A binder for this site on the MmcQ/YjbR family DNA-binding protein from Lactobacillales faces two kinds of chemistry at once. Tryptophans, tyrosines and a methionine offer greasy surface to cover, while nearby arginines and lysines need polar partners or continued access to water.

Target sequence: MNRTDIFEYVKNKYLTDPEYLWKKYPRYAVLRHQDSRKWYAIIMDVDKVKLDVTEDIGVEDLIDIKLPPETISNLHEFPEFLPAYHMNKTHWISVRLELAKAEELTNLIDESFRLTE

Starting minibinder, 69 residues: QLSDREAMQRVKAIFEAAGGGDTSPEVREKVEAALGVPVTQKEMDRLLFLEMAEEELALRRAIRRLRSR

Predicted complex (target, then binder):
């Protein structure tokens, strides 16, 4: 499930359109609630060197989601999860889109949406 | 009158207490009170990102700009 698939999912389910808030990061996409304006996900294109997960070069997409701190602590055992890139590491976690399964991603997005309601 | 550094620390505490990613009207009102100036939604989004990315110099500079207008 890539970023385009995620945008289609949240548009259909939550009526979310991605928002691009910063000129310096033109591909950073914020997914937020329409009324409260709370963020429930952020998709970022990040240089693999900065992630220290491989010796490969290039860019990969991460999605940051908000979860309970205990849940985040338990998820760090699995390779698709990283400490939140740019976001608060206690309440947010990064998911590598190239490793995560579609059902896992949609479940995590849905949980983040409910937690930020 | 808070210094820019003190105002920045107050804003960081507000965002941390909200759990991150929260630019709701309730949090915005607290940030406005701490800064002593109105804050738009776009400005809230920028302040929150800078706080969460731990860019303290940029955050303090953004706060100074808001308070000086």

The binder meets the target mainly through its third helix and the loop between its first two helices. All structures and binding outcomes here are computed, and none comes from an experiment. Each mutant is made from, and compared with, the best design so far, called the baseline.

## Mutant 1: positions 22, 48 and 49

With glutamate in place of Asp22, phenylalanine in place of Leu48 and methionine in place of Phe49, predicted affinity falls sharply. In the baseline, loop residue Asp22 forms a salt bridge with target Lys38. On helix 3, Leu48 rests against target Trp39, and Phe49 nestles among target Trp22, Tyr25 and Tyr28. Losing that aromatic fit may hurt, but the mutant cannot be placed reliably, and the three effects cannot be separated.

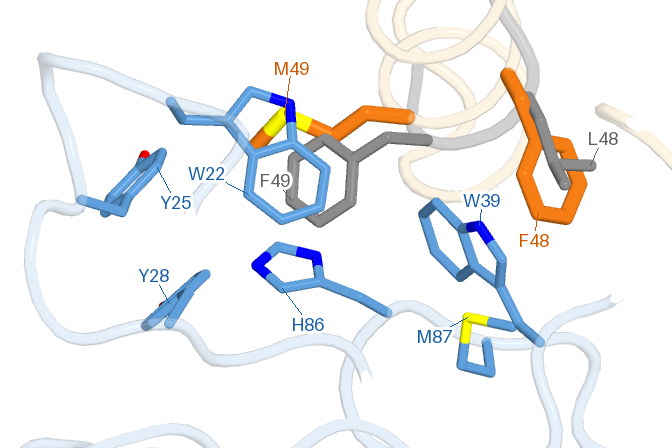
Methionine in place of Phe49 and phenylalanine in place of Leu48 near target Trp22, Tyr25, Tyr28 and Trp39, with old side chains gray, new ones orange and target residues blue. The close-ups each come from a single predicted structure, whose polar contacts are dashed; the description keeps to bonds found in a majority of the models.

## Mutant 2: positions 46 and 66

Asparagine in place of Arg46, together with isoleucine in place of Leu66, is expected to reduce affinity. Arg46 on helix 3 only grazes target Trp22, and Leu66 on helix 4 has no lasting contact. The mutant's binding mode is uncertain, and such sparse contacts do not explain the loss.

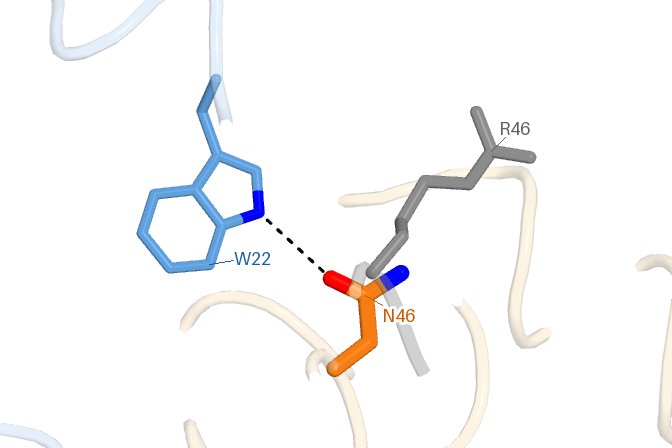
Asparagine in place of Arg46, beside target Trp22.

## Mutant 3: position 66

Isoleucine in place of Leu66, on its own, leaves predicted affinity about the same. Neither isomer engages the target steadily. This suggests that the previous loss involves the binder's Asn46, alone or in combination with Ile66. The starting design remains the baseline.

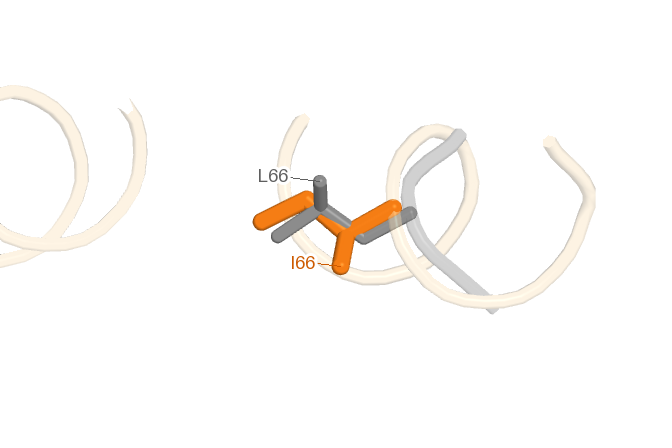
Isoleucine in place of Leu66, with no target residue close enough to draw.

## Mutant 4: position 30

Glutamate in place of Lys30 makes no appreciable difference to predicted affinity. This helix 2 position has no steady target partner with either charge, which may be why the reversal is tolerated. Elsewhere, binder Met52 picks up a contact with target Trp39, to no evident benefit. The mutation is not kept.

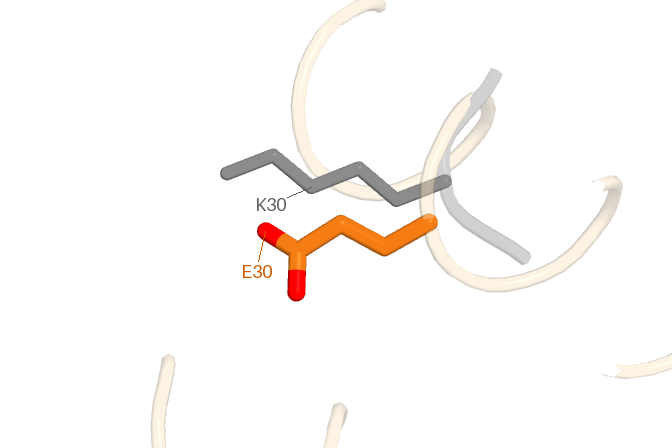
Glutamate in place of Lys30, with no target residue nearby.

## Mutant 5: positions 46, 48 and 57

With asparagine in place of Arg46, alanine in place of Leu48 and arginine in place of Leu57, predicted affinity rises. Ala48 still touches target Trp39, Asn46 only brushes target Trp22, and position 57 on helix 4 makes no steady contact before or after. Binder Thr23 and Met52 now also lie against Trp39, while binder Gly20 loses a backbone hydrogen bond to target Lys66.

A smaller residue at 48 may let its neighbours settle around the tryptophan ring, though no mutant isolates this effect. All three mutations enter the baseline, including the asparagine that was earlier part of a losing pair.

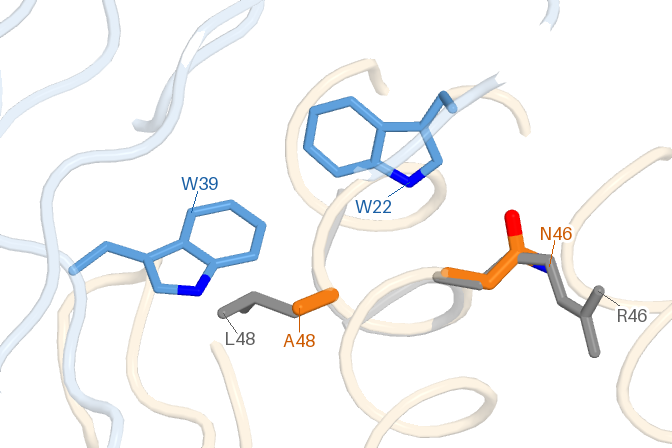
Alanine in place of Leu48 and asparagine in place of Arg46, with target Trp39 and Trp22.

## Mutant 6: positions 21 and 48

The mutant with isoleucine in place of Gly21 and leucine in place of Ala48 is expected to be a much weaker binder. Both baseline residues meet target Trp39, Gly21 through a hydrogen bond between backbones and Ala48 through packing. No dependable complex emerges for the mutant. Since the starting design accommodates Leu48, suspicion leans toward isoleucine, whose branched side chain restricts the shapes a loop can take.

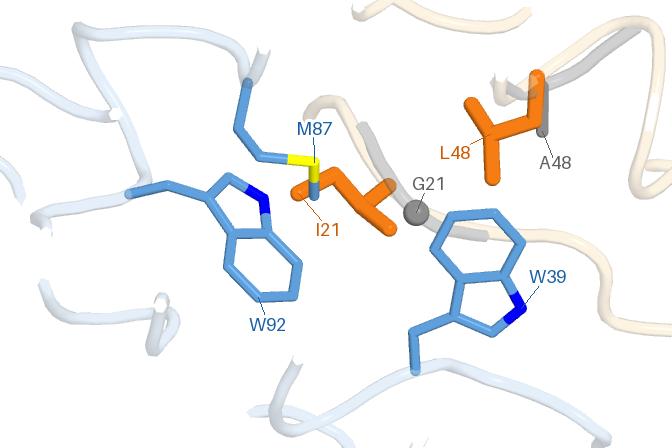
Isoleucine in place of Gly21 and leucine in place of Ala48, laid onto the earlier design's pose near target Trp39, Met87 and Trp92.

## Mutant 7: positions 20, 24 and 25

Tryptophan goes in place of Gly20, phenylalanine in place of Ser24 and leucine in place of Pro25, and the modelled interface deteriorates severely. In the baseline, the Gly20 backbone hydrogen-bonds to target Trp92, Ser24 touches target Ser36 and Lys38, and Pro25 meets the same serine from the start of helix 2. The mutant's placement is unresolved, but three larger side chains plausibly overcrowd this close-fitting stretch.

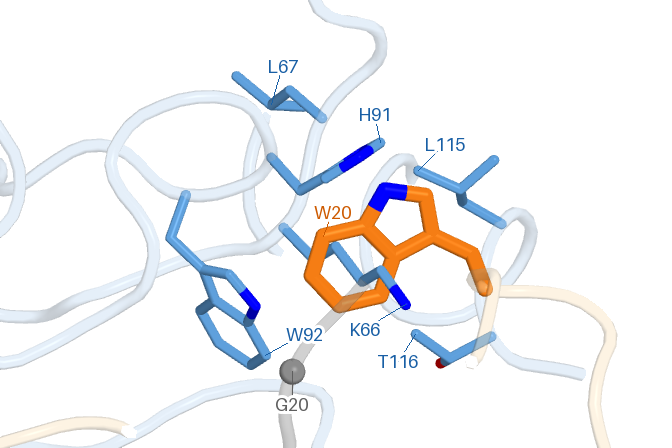
Tryptophan in place of Gly20, overlaid on the earlier design's pose near target Lys66, His91 and Trp92.

## Mutant 8: position 62

Leucine in place of Ala62 is expected to enhance affinity. Neither residue holds a contact with the target from this helix 4 position, yet binder Asn46 gains a hydrogen bond to target Trp22. The benefit appears indirect: a larger hydrophobic side chain might adjust how the binder's helices pack, and so how helix 3 is presented. Leu62 is carried forward.

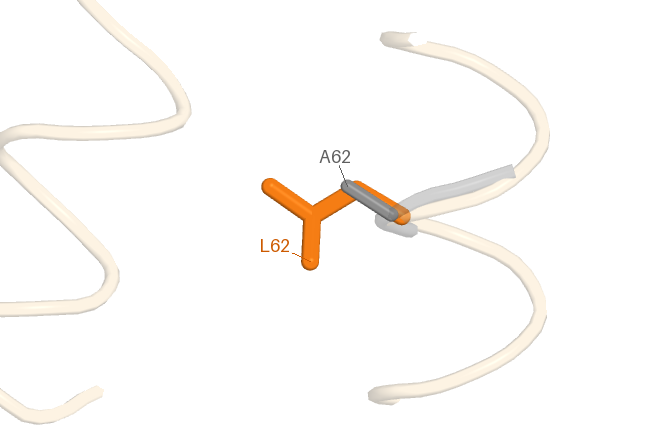
Leucine in place of Ala62, with no target residue within drawing range.

## Mutant 9: positions 23 and 46

With glutamate in place of Thr23 and valine in place of Asn46, predicted affinity falls steeply. Thr23 in the loop hydrogen-bonds to the backbone of target Arg37. Glu23 exchanges this for a salt bridge with target Arg32 and a hydrogen bond to target Trp39. Valine's nonpolar side chain cannot keep the bond to target Trp22. Binder Ala53 also loses its backbone hydrogen bond to target His86, although binder Met52 now touches that histidine.

The new interactions apparently fail to repay those lost, perhaps because stripping water from a carboxylate is costly. Either mutation could be responsible.

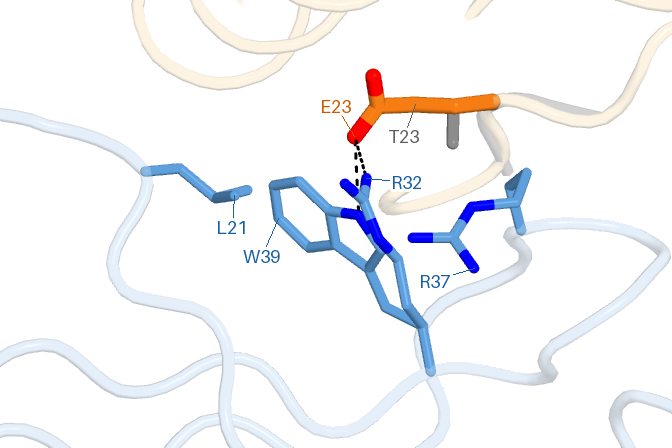
Glutamate in place of Thr23, among target Leu21, Arg32, Arg37 and Trp39.

## Mutant 10: positions 18, 19 and 45

Threonine in place of Ala18, leucine in place of Gly19 and lysine in place of Asp45 are together expected to reduce affinity greatly. Where helix 1 runs into the loop, the backbones of Ala18 and Gly19 hydrogen-bond to target Lys66 and Trp92, respectively. Asp45 on helix 3 touches target Leu21 and forms a salt bridge with target Arg32. The mutant has no trustworthy docking geometry; lysine would probably repel that arginine, and the other mutations may distort the turn.

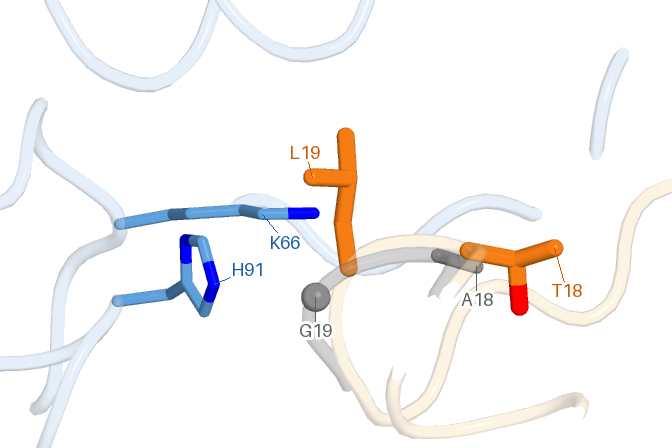
Leucine in place of Gly19 and threonine in place of Ala18, superimposed on the earlier design's pose beside target Lys66 and His91.

## Mutant 11: position 22

Proline in place of Asp22 makes the modelled interface deteriorate markedly. Asp22 lies against target Lys38, whereas the proline's contacts cannot be established. Proline removes a negative charge near that lysine, restricts backbone rotation and lacks an amide hydrogen, any of which could unsettle the loop.

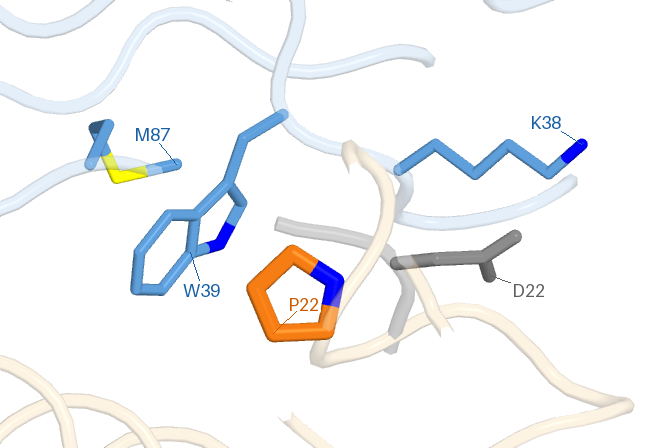
Proline in place of Asp22, with target Lys38, Trp39 and Met87.

## Mutant 12: positions 24, 41 and 45

Combining aspartate in place of Ser24, glycine in place of Gln41 and isoleucine in place of Asp45 is expected to give a far weaker binder. The baseline residues contact target Lys38, Arg37 and Arg32, respectively, and the mutant finds no convincing position. Isoleucine cannot form the salt bridge to Arg32, and glycine both removes a side chain and tends to loosen a helix, so several causes are plausible.

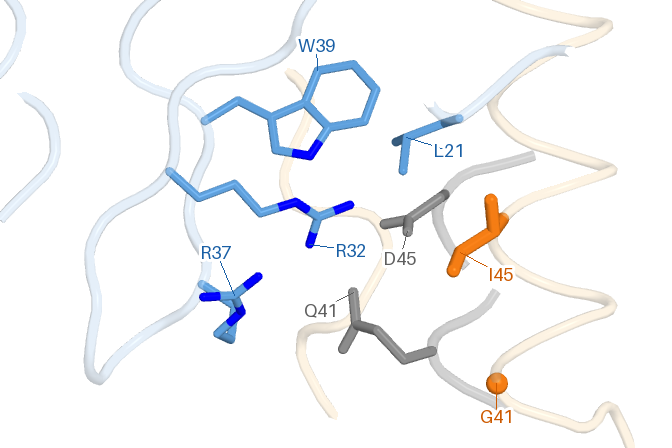
Isoleucine in place of Asp45 and glycine in place of Gln41, near target Leu21, Arg32 and Arg37.

## Mutant 13: position 21

With leucine in place of Gly21 as the only mutation, predicted affinity falls a long way. The baseline's backbone pairing with target Trp39 gives way to an uncertain complex. This position probably needs glycine's small size or unusual backbone freedom, a reading that also fits the earlier isoleucine result. Even a contact made by the backbone can depend on which residue supplies it.

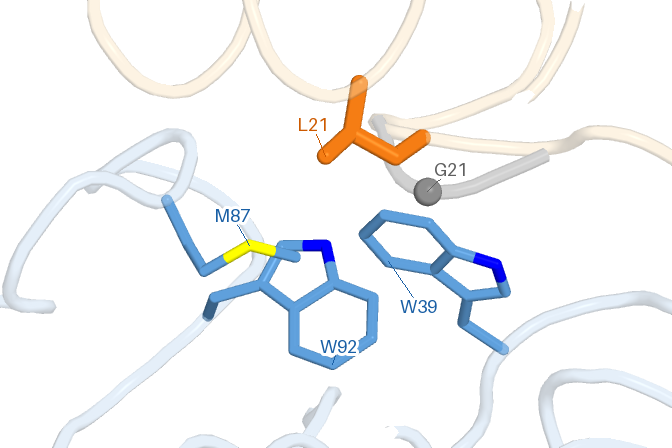
Leucine in place of Gly21, near target Trp39, Met87 and Trp92.

## Mutant 14: positions 21, 45 and 52

Leucine in place of Gly21 returns with glutamine in place of Asp45 and valine in place of Met52, and the modelled interface deteriorates badly. In the baseline, Met52 reaches from helix 3 to target Trp39 and Met87. Valine is shorter, and glutamine has no charge to offer target Arg32, but the new contacts are unknown. Because the leucine alone causes a large predicted loss, this mutant says little about the other two mutations.

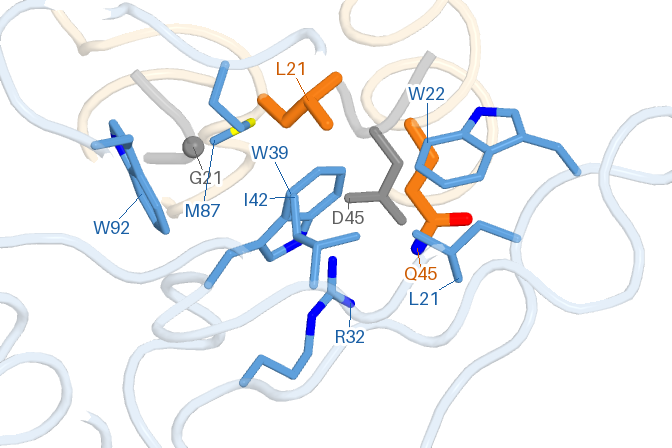
Leucine in place of Gly21 and glutamine in place of Asp45, with target Arg32, Trp39, Met87 and Trp92.

## Mutant 15: positions 34 and 51

The design with valine in place of Ala34 and alanine in place of Glu51 is expected to be a stronger binder. These positions, on helices 2 and 3, make no persistent target contact in either form, but binder Met52 gains one with target Asn88. A subtle shift in the binder's own packing could be responsible, though the contacts do not settle the cause. Both mutations join the baseline.

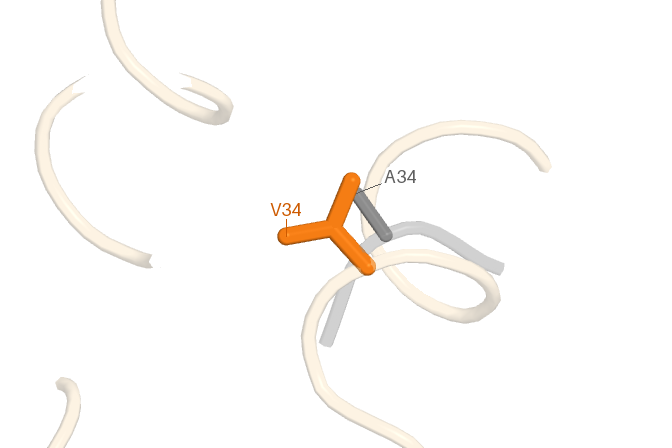
Valine in place of Ala34, with no target residue near enough to show.

## Mutant 16: positions 19, 45 and 52

With serine in place of Gly19, methionine in place of Asp45 and asparagine in place of Met52, predicted affinity falls heavily. At stake are the Gly19 backbone bond to target Trp92, the salt bridge to target Arg32, and the packing of Met52 against target Met87 and Asn88. The mutant's orientation is unclear. Losing an acid beside arginine and a hydrophobic group beside methionine may both contribute.

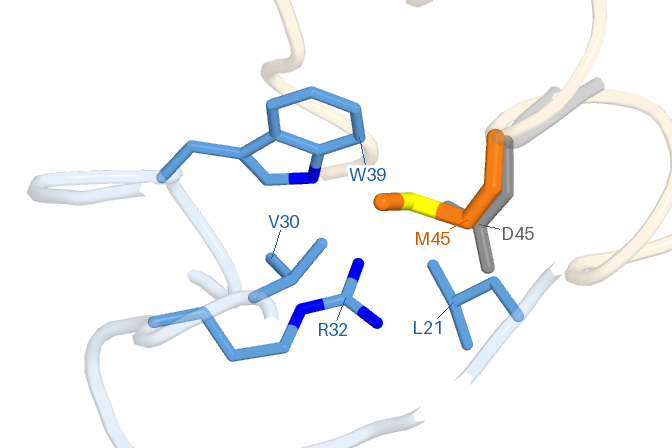
Methionine in place of Asp45, among target Leu21, Val30, Arg32 and Trp39.

## What the target asks of a binder

The best design is mutant 15, whose predicted affinity is far above that of the start and whose interface is modelled with confidence. It carries Val34, Asn46, Ala48, Ala51, Arg57 and Leu62.

Final sequence: QLSDREAMQRVKAIFEAAGGGDTSPEVREKVEAVLGVPVTQKEMDNLAFLAMAEEERALRRLIRRLRSR

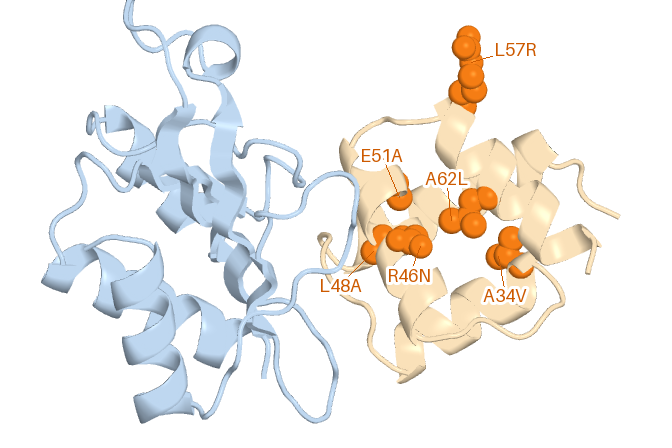
The whole final complex, with the target pale blue, the binder pale orange and side chains that differ from the start as orange spheres.

The predictions favor small residues at binder positions 18 to 21, whose backbone hydrogen-bonds to target Lys66, Trp92 and Trp39. Next come the short polar side chains of Asp22, Thr23 and Ser24, lying along target residues 37 to 39. Gly21 and Asp22 have the most direct support, from single mutations.

On helix 3, the favored pattern is an acid at 45 for target Arg32, a hydrogen-bonding asparagine at 46 for target Trp22, and a small residue at 48 against target Trp39. An aromatic ring at 49 meets target Trp22, Tyr25 and Tyr28, and a flexible hydrophobic chain at 52 meets target Met87. These preferences rest on contacts and combined mutations, so they are less certain.

The predictions disfavor bulk or proline in the loop, and every combination that removes Asp45. They favor preserving those features while exploring positions that do not touch the target, where a mutation such as leucine in place of Ala62 can improve the modelled interface from a distance.